The target is UPF0235 protein E3J82_03340 from Thorarchaeota archaeon.

Target sequence: MCPTYMSKMVVEDTADGVLLRVVVKPKSRTRTFIAEIGVESVNLNLRAPAREGKANAELLKRVAKLLKLSTADVVLVSGSKSRDKTLLIRGVMADRVLGALQAVKNNK

Starting nanobody, numbered sequentially along the chain: DVQLQASGGGSVQAGGSLRLSCVASQNISSRQIMGWYRQVPGSQRERVALIVGSYTLYAGSVEGRFTISRDNAKNSIYLQMNNLKPEDSAVYYCRARFGREYWGQGTQVTVSS

Predicted structure:
Amino acid sequence: MCPTYMSKMVVEDTADGVLLRVVVKPKSRTRTFIAEIGVESVNLNLRAPAREGKANAELLKRVAKLLKLSTADVVLVSGSKSRDKTLLIRGVMADRVLGALQAVKNNK
Amino acid sequence: DVQLQASGGGSVQAGGSLRLSCVASQNISSRQIMGWYRQVPGSQRERVALIVGSYTLYAGSVEGRFTISRDNAKNSIYLQMNNLKPEDSAVYYCRARFGREYWGQGTQVTVSS
């Protein structure tokens, strides 16, 4: 029987850390960082434009800050030139990452 | 809906090589998390290799001997298995995440000493 647990597939534990799926909207005018925690990915609003790596740098910094980690612990492993990205987050587990995202979204 | 078709298993003597293939029914991209798992009867399925973008991860028992790769044009991932050992004998399953988790039907690998 295949697992039917469809929500919260945005994180996955690995030996190196947690893989986190995100979809970013660069040059967003909203103040809300976490737009949605979806089934497949977390939708994030970024202020920076999508050029010269500025949006990617903002993404890593804000995710690290949200999780109270060093920016060095958040690595972009896929999607450097795409809004659909995968991060590797070291030093934490999937449940903690998802819980932190939900807490921040709820506390705006 | 996504279907995964795994193939390339077989019987081989220790020290030999096999190459597994897994074809997805939909276009894949470097952003999907894909991988290979294996299971022997009576044990839990274990992750052998994972690929997303340029990032790869291997189980310690296969590191240096197995290589996962992806060909997006063919909607496929591969597992090159070199220097095979009897303890590598298992059913190998490919896995992909396309909004949810999908598994192939598995392909048997048998390594004799």

All structures and binding changes here are computed predictions, not measurements.

## Candidate 1

The predicted binding verdict on p.Ser30Asn + p.Gly53Arg is much worse than the starting design, which remains the parent. In that parent, CDR1 Ser30 hydrogen-bonds through its backbone to target Ser78, while CDR2 Gly53 grazes target Val77 and Ser78. Arginine may crowd this spot, but the candidate has no reliable pose to inspect.

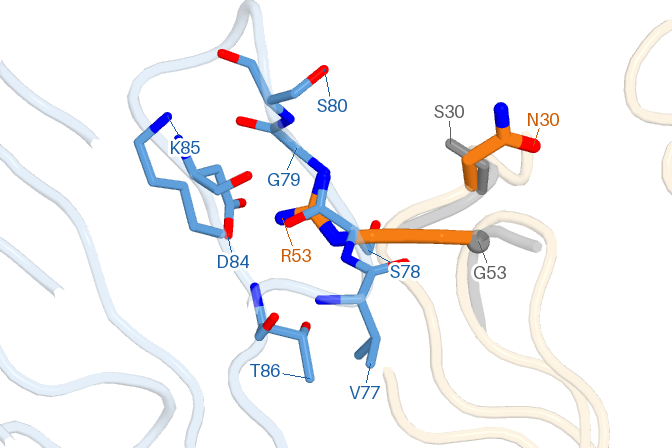
Overlay of p.Ser30Asn + p.Gly53Arg on the parent's pose near target Val77 and Ser78, with old side chains gray, new ones orange and target residues blue. In every panel, a dashed line is a polar contact in that particular model; the discussion ignores those that don't recur across predictions.

## Candidate 2

With p.Leu50His + p.Arg95Asp + p.Arg100Lys in place, the target is predicted to be engaged about as well as by the parent, which stays. The binder docks differently: CDR2 position 50 moves from target Leu19 to Met9, and CDR3 position 95 loses its salt bridge to target Glu12. Position 100 makes no lasting contact either way. The new pose may offset the losses.

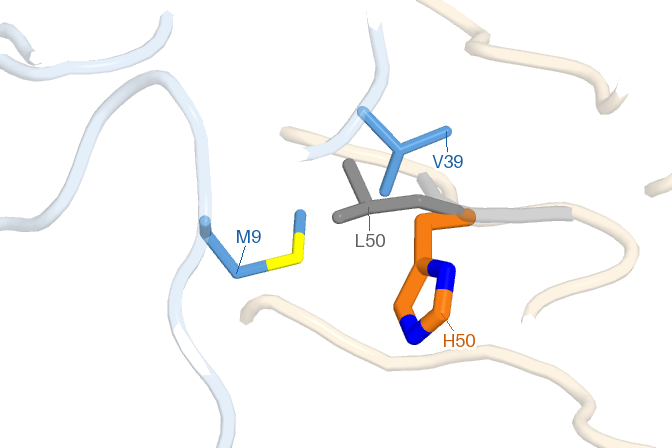
The p.Leu50His site near target Met9 and Val39, with the parent laid onto the new pose.

## Candidate 3

It would seem that p.Gly53Ile + p.Leu57Lys + p.Arg95Lys leaves predicted affinity far lower. The parent's CDR2 Leu57 rests against target Thr14 and Ala15, and its Arg95 pairs with target Glu12. Lysine preserves that positive charge, while isoleucine adds bulk at 53. No dependable pose emerges, so the cause is unresolved.

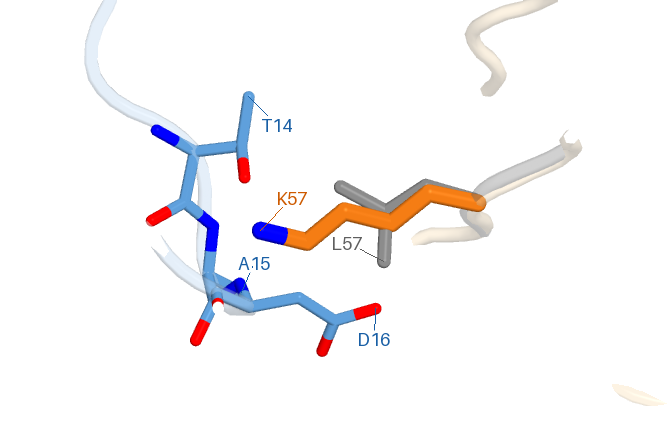
Overlay of p.Leu57Lys on the parent's pose near target Thr14, Ala15 and Asp16.

## Candidate 4

In the model, p.Ser30Lys + p.Gly53Asn renders the binder much less sticky, with no trustworthy pose. Both positions lie by target Ser78 in the parent. Even a modest side chain at 53 may be unwelcome, although Lys30 could also be responsible.

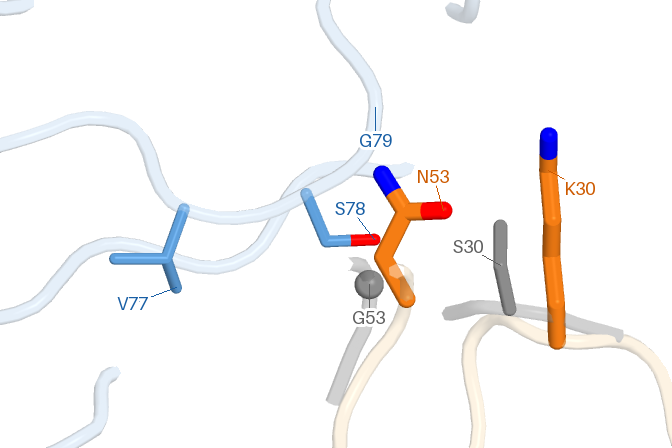
Overlay of p.Ser30Lys + p.Gly53Asn on the parent's pose near target Val77, Ser78 and Gly79.

## Candidate 5

Following p.Ser30Lys + p.Leu57Val + p.Arg97Lys, the target is expected to be bound far worse. The parent's CDR3 Arg97 lies against target Met9, hydrogen-bonds to its backbone and forms a salt bridge with target Glu12. Lysine offers fewer hydrogen-bonding options and valine has less reach than leucine, but an uncertain pose prevents assigning blame.

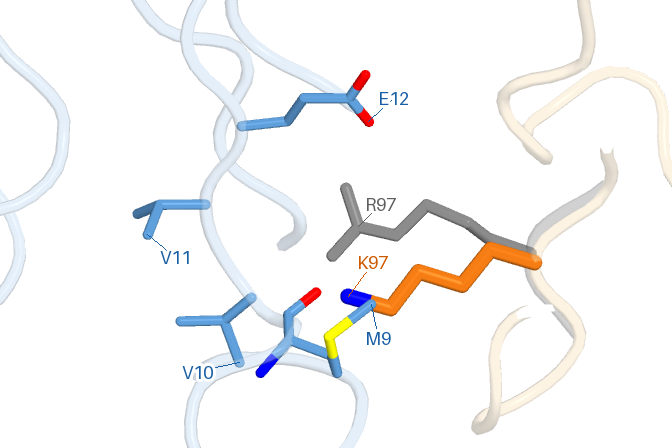
Overlay of p.Arg97Lys on the parent's pose beside target Met9 through Glu12.

## Candidate 6

For p.Ile33Thr + p.Gly53Asn + p.Leu57Thr, the computed verdict is much weaker binding, without a credible pose. The parent's CDR1 Ile33 packs against target Leu19, and Leu57 against target Thr14 and Ala15. Smaller, polar threonines plausibly weaken both patches, and Gly53 is again replaced.

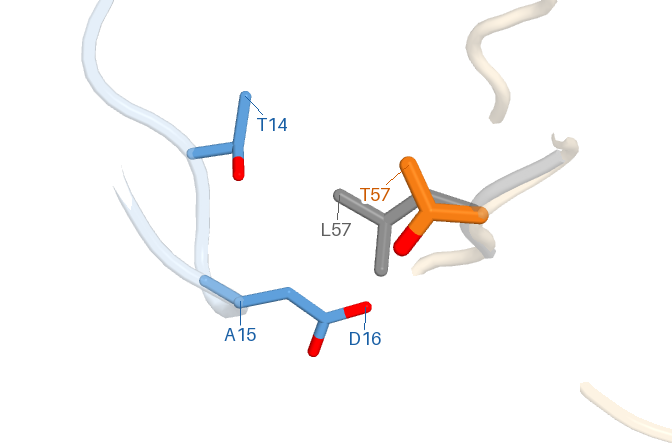
Overlay of p.Leu57Thr on the parent's pose near target Thr14, Ala15 and Asp16.

## Candidate 7

With p.Arg31Asn + p.Leu57Lys in place, predicted engagement is far better, and this becomes the parent. CDR1 position 31 gives up its salt bridge to target Asp84 but keeps its packing there and its backbone bond to target Arg21. The compact amide adds hydrogen bonds to target Ser78 and the backbones of Gly79 and Asp84.

Lys57 trades leucine's contacts for packing and a salt bridge with target Asp16, and binder Ser54 gains a hydrogen bond to target Val77's backbone. Either substitution may contribute. Lys57 also appeared in candidate 3, so its companions evidently matter.

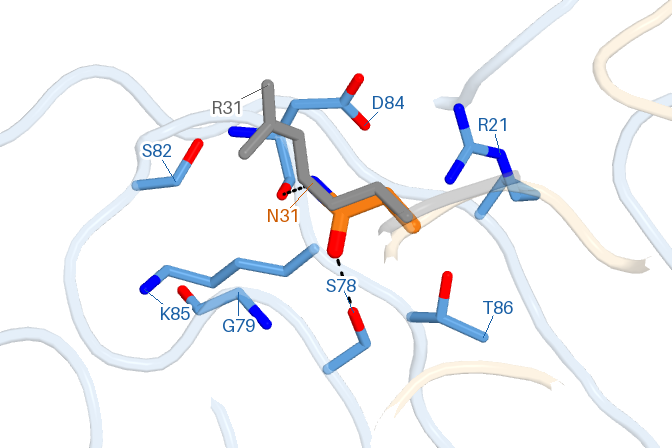
The p.Arg31Asn site among target Arg21, Ser78, Gly79 and Asp84.

## Candidate 8

It appears that p.Met34Asp + p.Arg97Trp + p.Phe98Arg lowers predicted affinity, so the parent stays. CDR1 Asp34 pairs with target Arg21, where methionine had no stable contact. Trp97 leaves target Met9 and Glu12 for Arg21, Val23, Asp84 and the Glu40 backbone, while Arg98 stays marginal.

The shifted pose costs binder Ser30 and Asn31 hydrogen bonds and brings like charges together: binder Arg95 near target Arg21, and binder Glu101 near target Glu40. These costs may outweigh the gains.

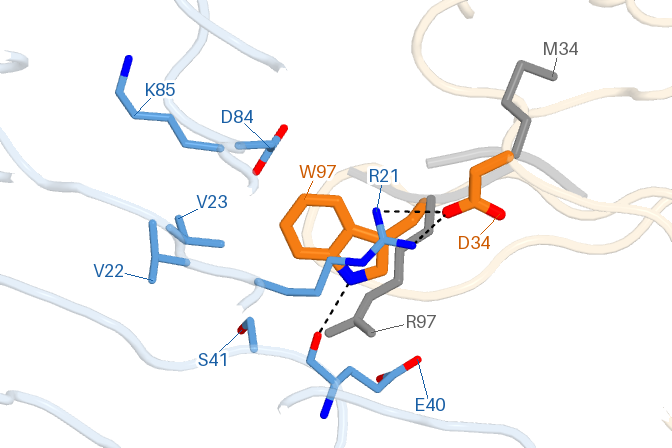
The p.Met34Asp + p.Arg97Trp sites near target Arg21, Val23 and Asp84, with the parent laid onto the new pose.

## Candidate 9

As modelled, p.Ser30Asp + p.Phe98Arg makes the binder stickier, and both substitutions are carried forward. Position 30 keeps its backbone bond to target Ser78, and CDR3 position 98 still only brushes target Glu40. These contacts do not explain the gain.

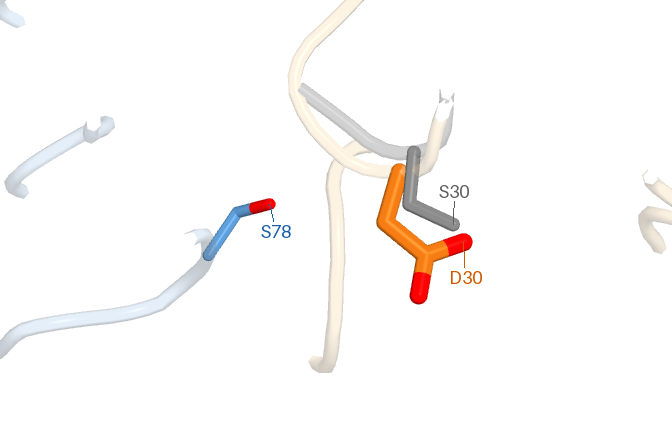
The p.Ser30Asp site beside target Ser78.

## Candidate 10

Following p.Met34Asp + p.Arg97Trp + p.Glu101Phe, the target is predicted to be bound better, giving a new parent. Asp34 again pairs with target Arg21. Trp97 exchanges arginine's contacts for packing on target Arg21, Val22, Val23, Asp84 and Lys85, plus a bond to the Glu40 backbone. CDR3 Phe101, replacing an unengaged glutamate, rests on target Met9, Arg21 and Glu40 and bonds to Glu40 through its backbone.

As the pose shifts, binder Gly99 and Arg100 reach target Ser41 and Glu40 respectively, while positions 30 and 31 lose backbone bonds. This design differs from candidate 8 only at 30 and 101. Replacing an acid near target Glu40 with an aromatic ring plausibly helps, though Asp30 may contribute.

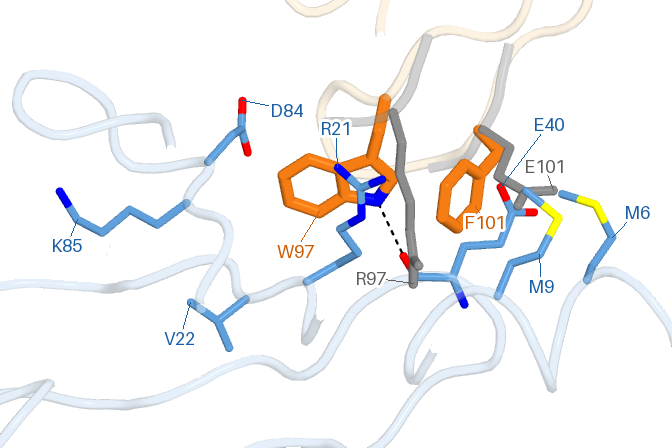
The p.Arg97Trp + p.Glu101Phe sites near target Met9, Arg21 and Glu40, with the parent laid onto the new pose.

## Candidate 11

The predicted verdict on p.Arg95Glu + p.Phe101Val is a large loss of binding. Glu95 removes the like-charge approach to target Arg21 but forfeits the Glu12 salt bridge. Val101 keeps target Met9 and Glu40 but misses Arg21. Binder Arg47 and Ser54 also lose bonds to the target backbone, suggesting wider loosening.

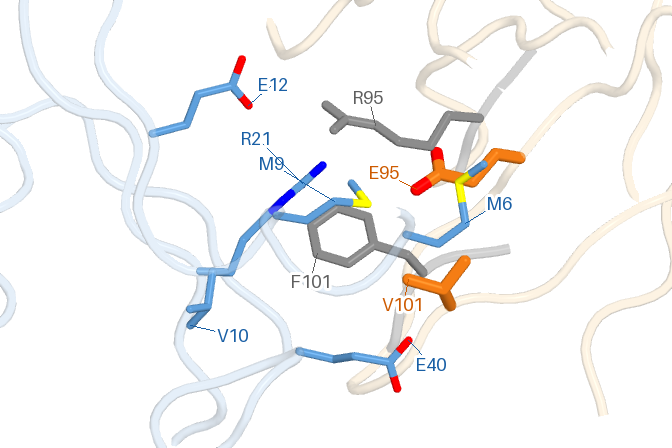
The p.Arg95Glu + p.Phe101Val sites near target Met9, Glu12, Arg21 and Glu40.

## Candidate 12

With p.Trp97Arg + p.Phe101Tyr in place, modelled engagement falls below the parent's. Arg97 regains target Met9 but loses most of tryptophan's packing and sets a positive charge beside target Arg21. In the shifted pose, Tyr101 retains only target Met9, so being aromatic is apparently not enough here.

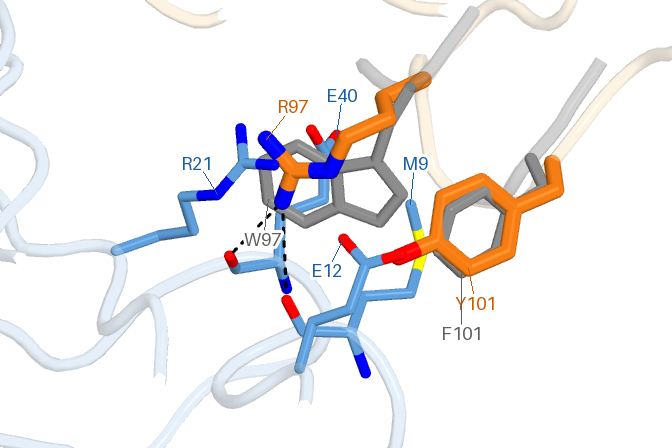
The p.Trp97Arg + p.Phe101Tyr sites near target Met9, Arg21 and Glu40, with the parent laid onto the new pose.

## Candidate 13

It would seem that p.Asp30Thr + p.Tyr55Lys leaves predicted affinity lower. Position 30 has no persistent contact before or after. CDR2 Tyr55 hydrogen-bonds to target Thr14 and Asp16 and packs on these, Leu19, Val77 and Leu88. Lysine keeps only Leu88 and approaches the positive target Arg90, making it the likelier cause. Binder Ser54 also lets go of target Val77.

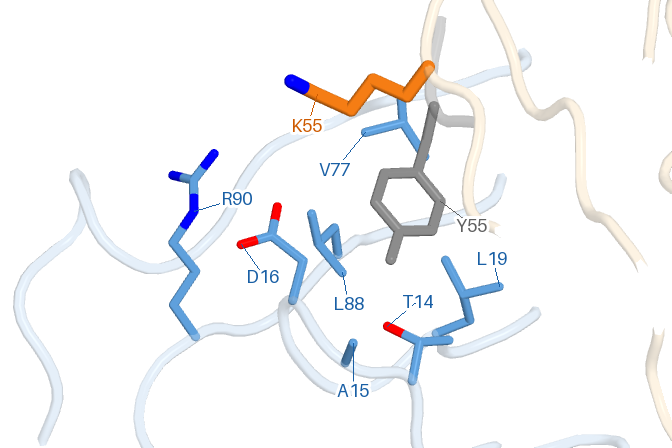
The p.Tyr55Lys site among target Asp16, Leu19, Leu88 and Arg90.

## Candidate 14

By prediction, p.Arg95Tyr + p.Trp97Glu + p.Phe101Gly renders the binder far less sticky, and no reliable pose is found. The substitutions remove the charge that pairs with target Glu12 and both rings packed against target Arg21, probably stripping CDR3 of its main anchors.

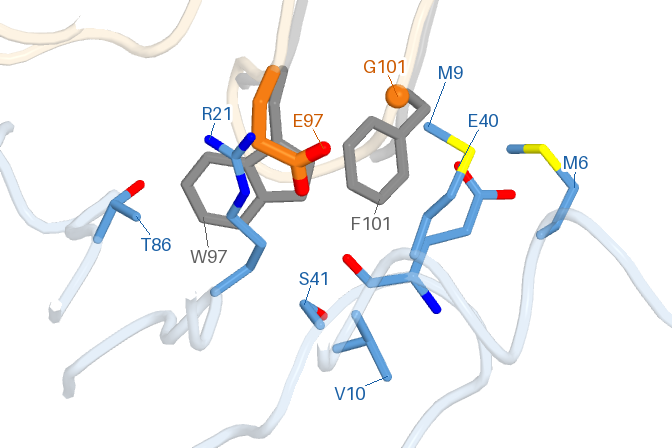
Overlay of p.Trp97Glu + p.Phe101Gly on the parent's pose near target Met9, Arg21 and Glu40.

## Candidate 15

Following p.Leu50Glu + p.Arg98Phe + p.Arg100Tyr, expected binding is far worse, with the pose undetermined. The parent's Leu50 skims target Thr14 and Leu19, Arg98 grazes target Asp84, and Arg100 forms a salt bridge with target Glu40. Losing that bridge, or putting an acid near hydrophobic Leu19, could each be costly.

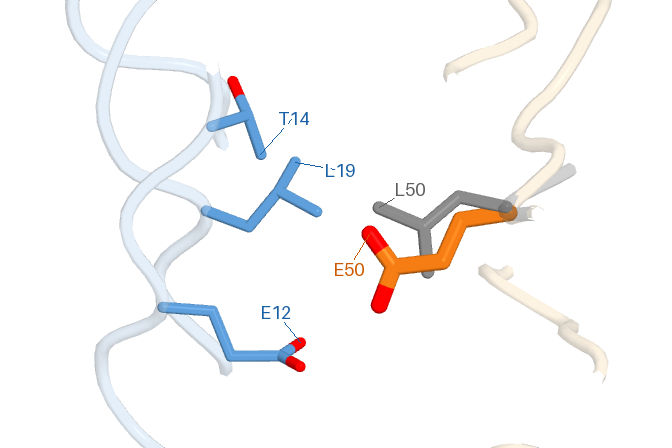
Overlay of p.Leu50Glu on the parent's pose near target Glu12, Thr14 and Leu19.

## Candidate 16

For p.Arg98Pro + p.Gly99Phe, the computed verdict is much weaker binding. Pro98 packs on target Glu40, but Phe99 loses glycine's backbone bond to target Ser41. The pose shifts, restoring some CDR1 hydrogen bonds while separating binder Asp34 from target Arg21. Proline's rigidity or phenylalanine's bulk may reshape CDR3.

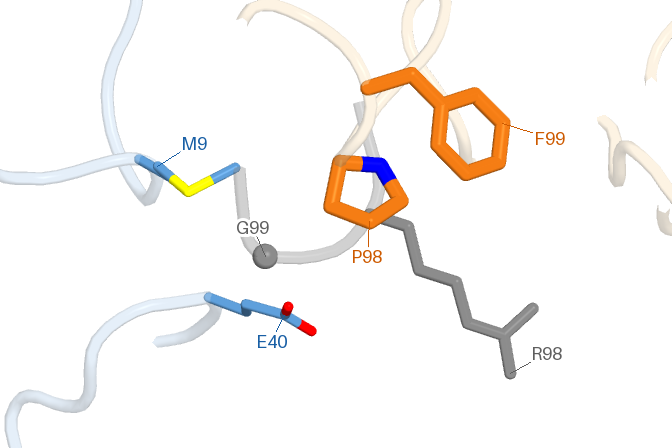
The p.Arg98Pro + p.Gly99Phe sites near target Met9 and Glu40, with the parent laid onto the new pose.

## Candidate 17

With p.Leu50Ile + p.Gly99Gln in place, predicted engagement is about unchanged, and the parent stays. Ile50 is as peripheral as leucine. Gln99 keeps the backbone bond to target Ser41 and adds packing on Val23, while binder Trp97 loses target Val22 and Lys85. The gain and losses may cancel.

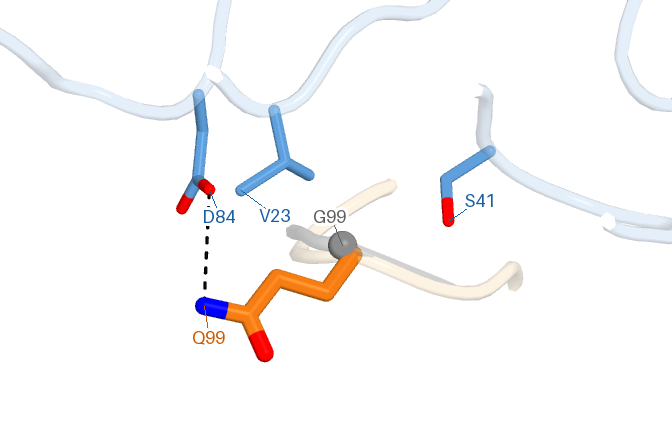
The p.Gly99Gln site near target Val23, Ser41 and Asp84.

## What the predictions favor

Candidate 10 is the best design overall, with a confidently modelled interface and far better predicted binding than the start. It carries p.Ser30Asp + p.Arg31Asn + p.Met34Asp + p.Leu57Lys + p.Arg97Trp + p.Phe98Arg + p.Glu101Phe.

Final sequence: DVQLQASGGGSVQAGGSLRLSCVASQNISDNQIDGWYRQVPGSQRERVALIVGSYTKYAGSVEGRFTISRDNAKNSIYLQMNNLKPEDSAVYYCRAWRGRFYWGQGTQVTVSS

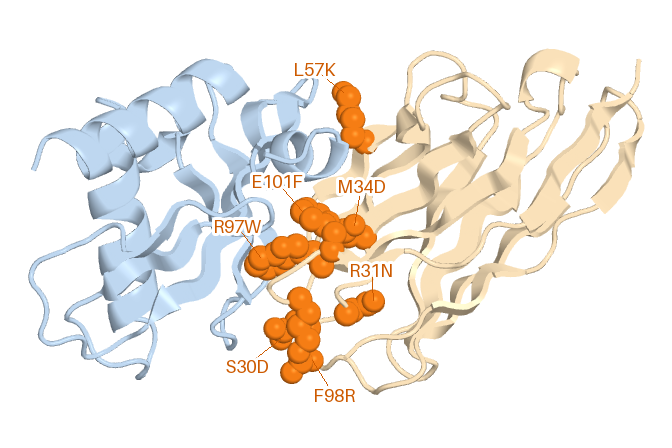
The final complex, with the target pale blue, the binder pale orange and side chains that differ from the start as orange spheres.

The predictions favor aromatic anchors: binder Tyr55 over target Leu19, Val77 and Leu88, and binder Trp97 and Phe101 against target Arg21 and its surroundings. Around them, they favor complementary charges: an acid at binder position 34 for target Arg21, and bases at 57, 95 and 100 for target Asp16, Glu12 and Glu40 respectively. Hydrogen bonds complete the interface, from binder Tyr37 to target Glu12, Arg47 to Asp13, Ser54 to Val77 and Gly99 to Ser41.

Because substitutions always come in groups, single-position preferences remain inferences. In the final pose, the predictions argue against losing the aromatic anchors, reversing the charge at 95, placing an acid near target Glu40, or adding further positive charge near target Arg21 or Arg90. They also favor keeping binder Gly53 and avoiding the pairing of proline at 98 with phenylalanine at 99.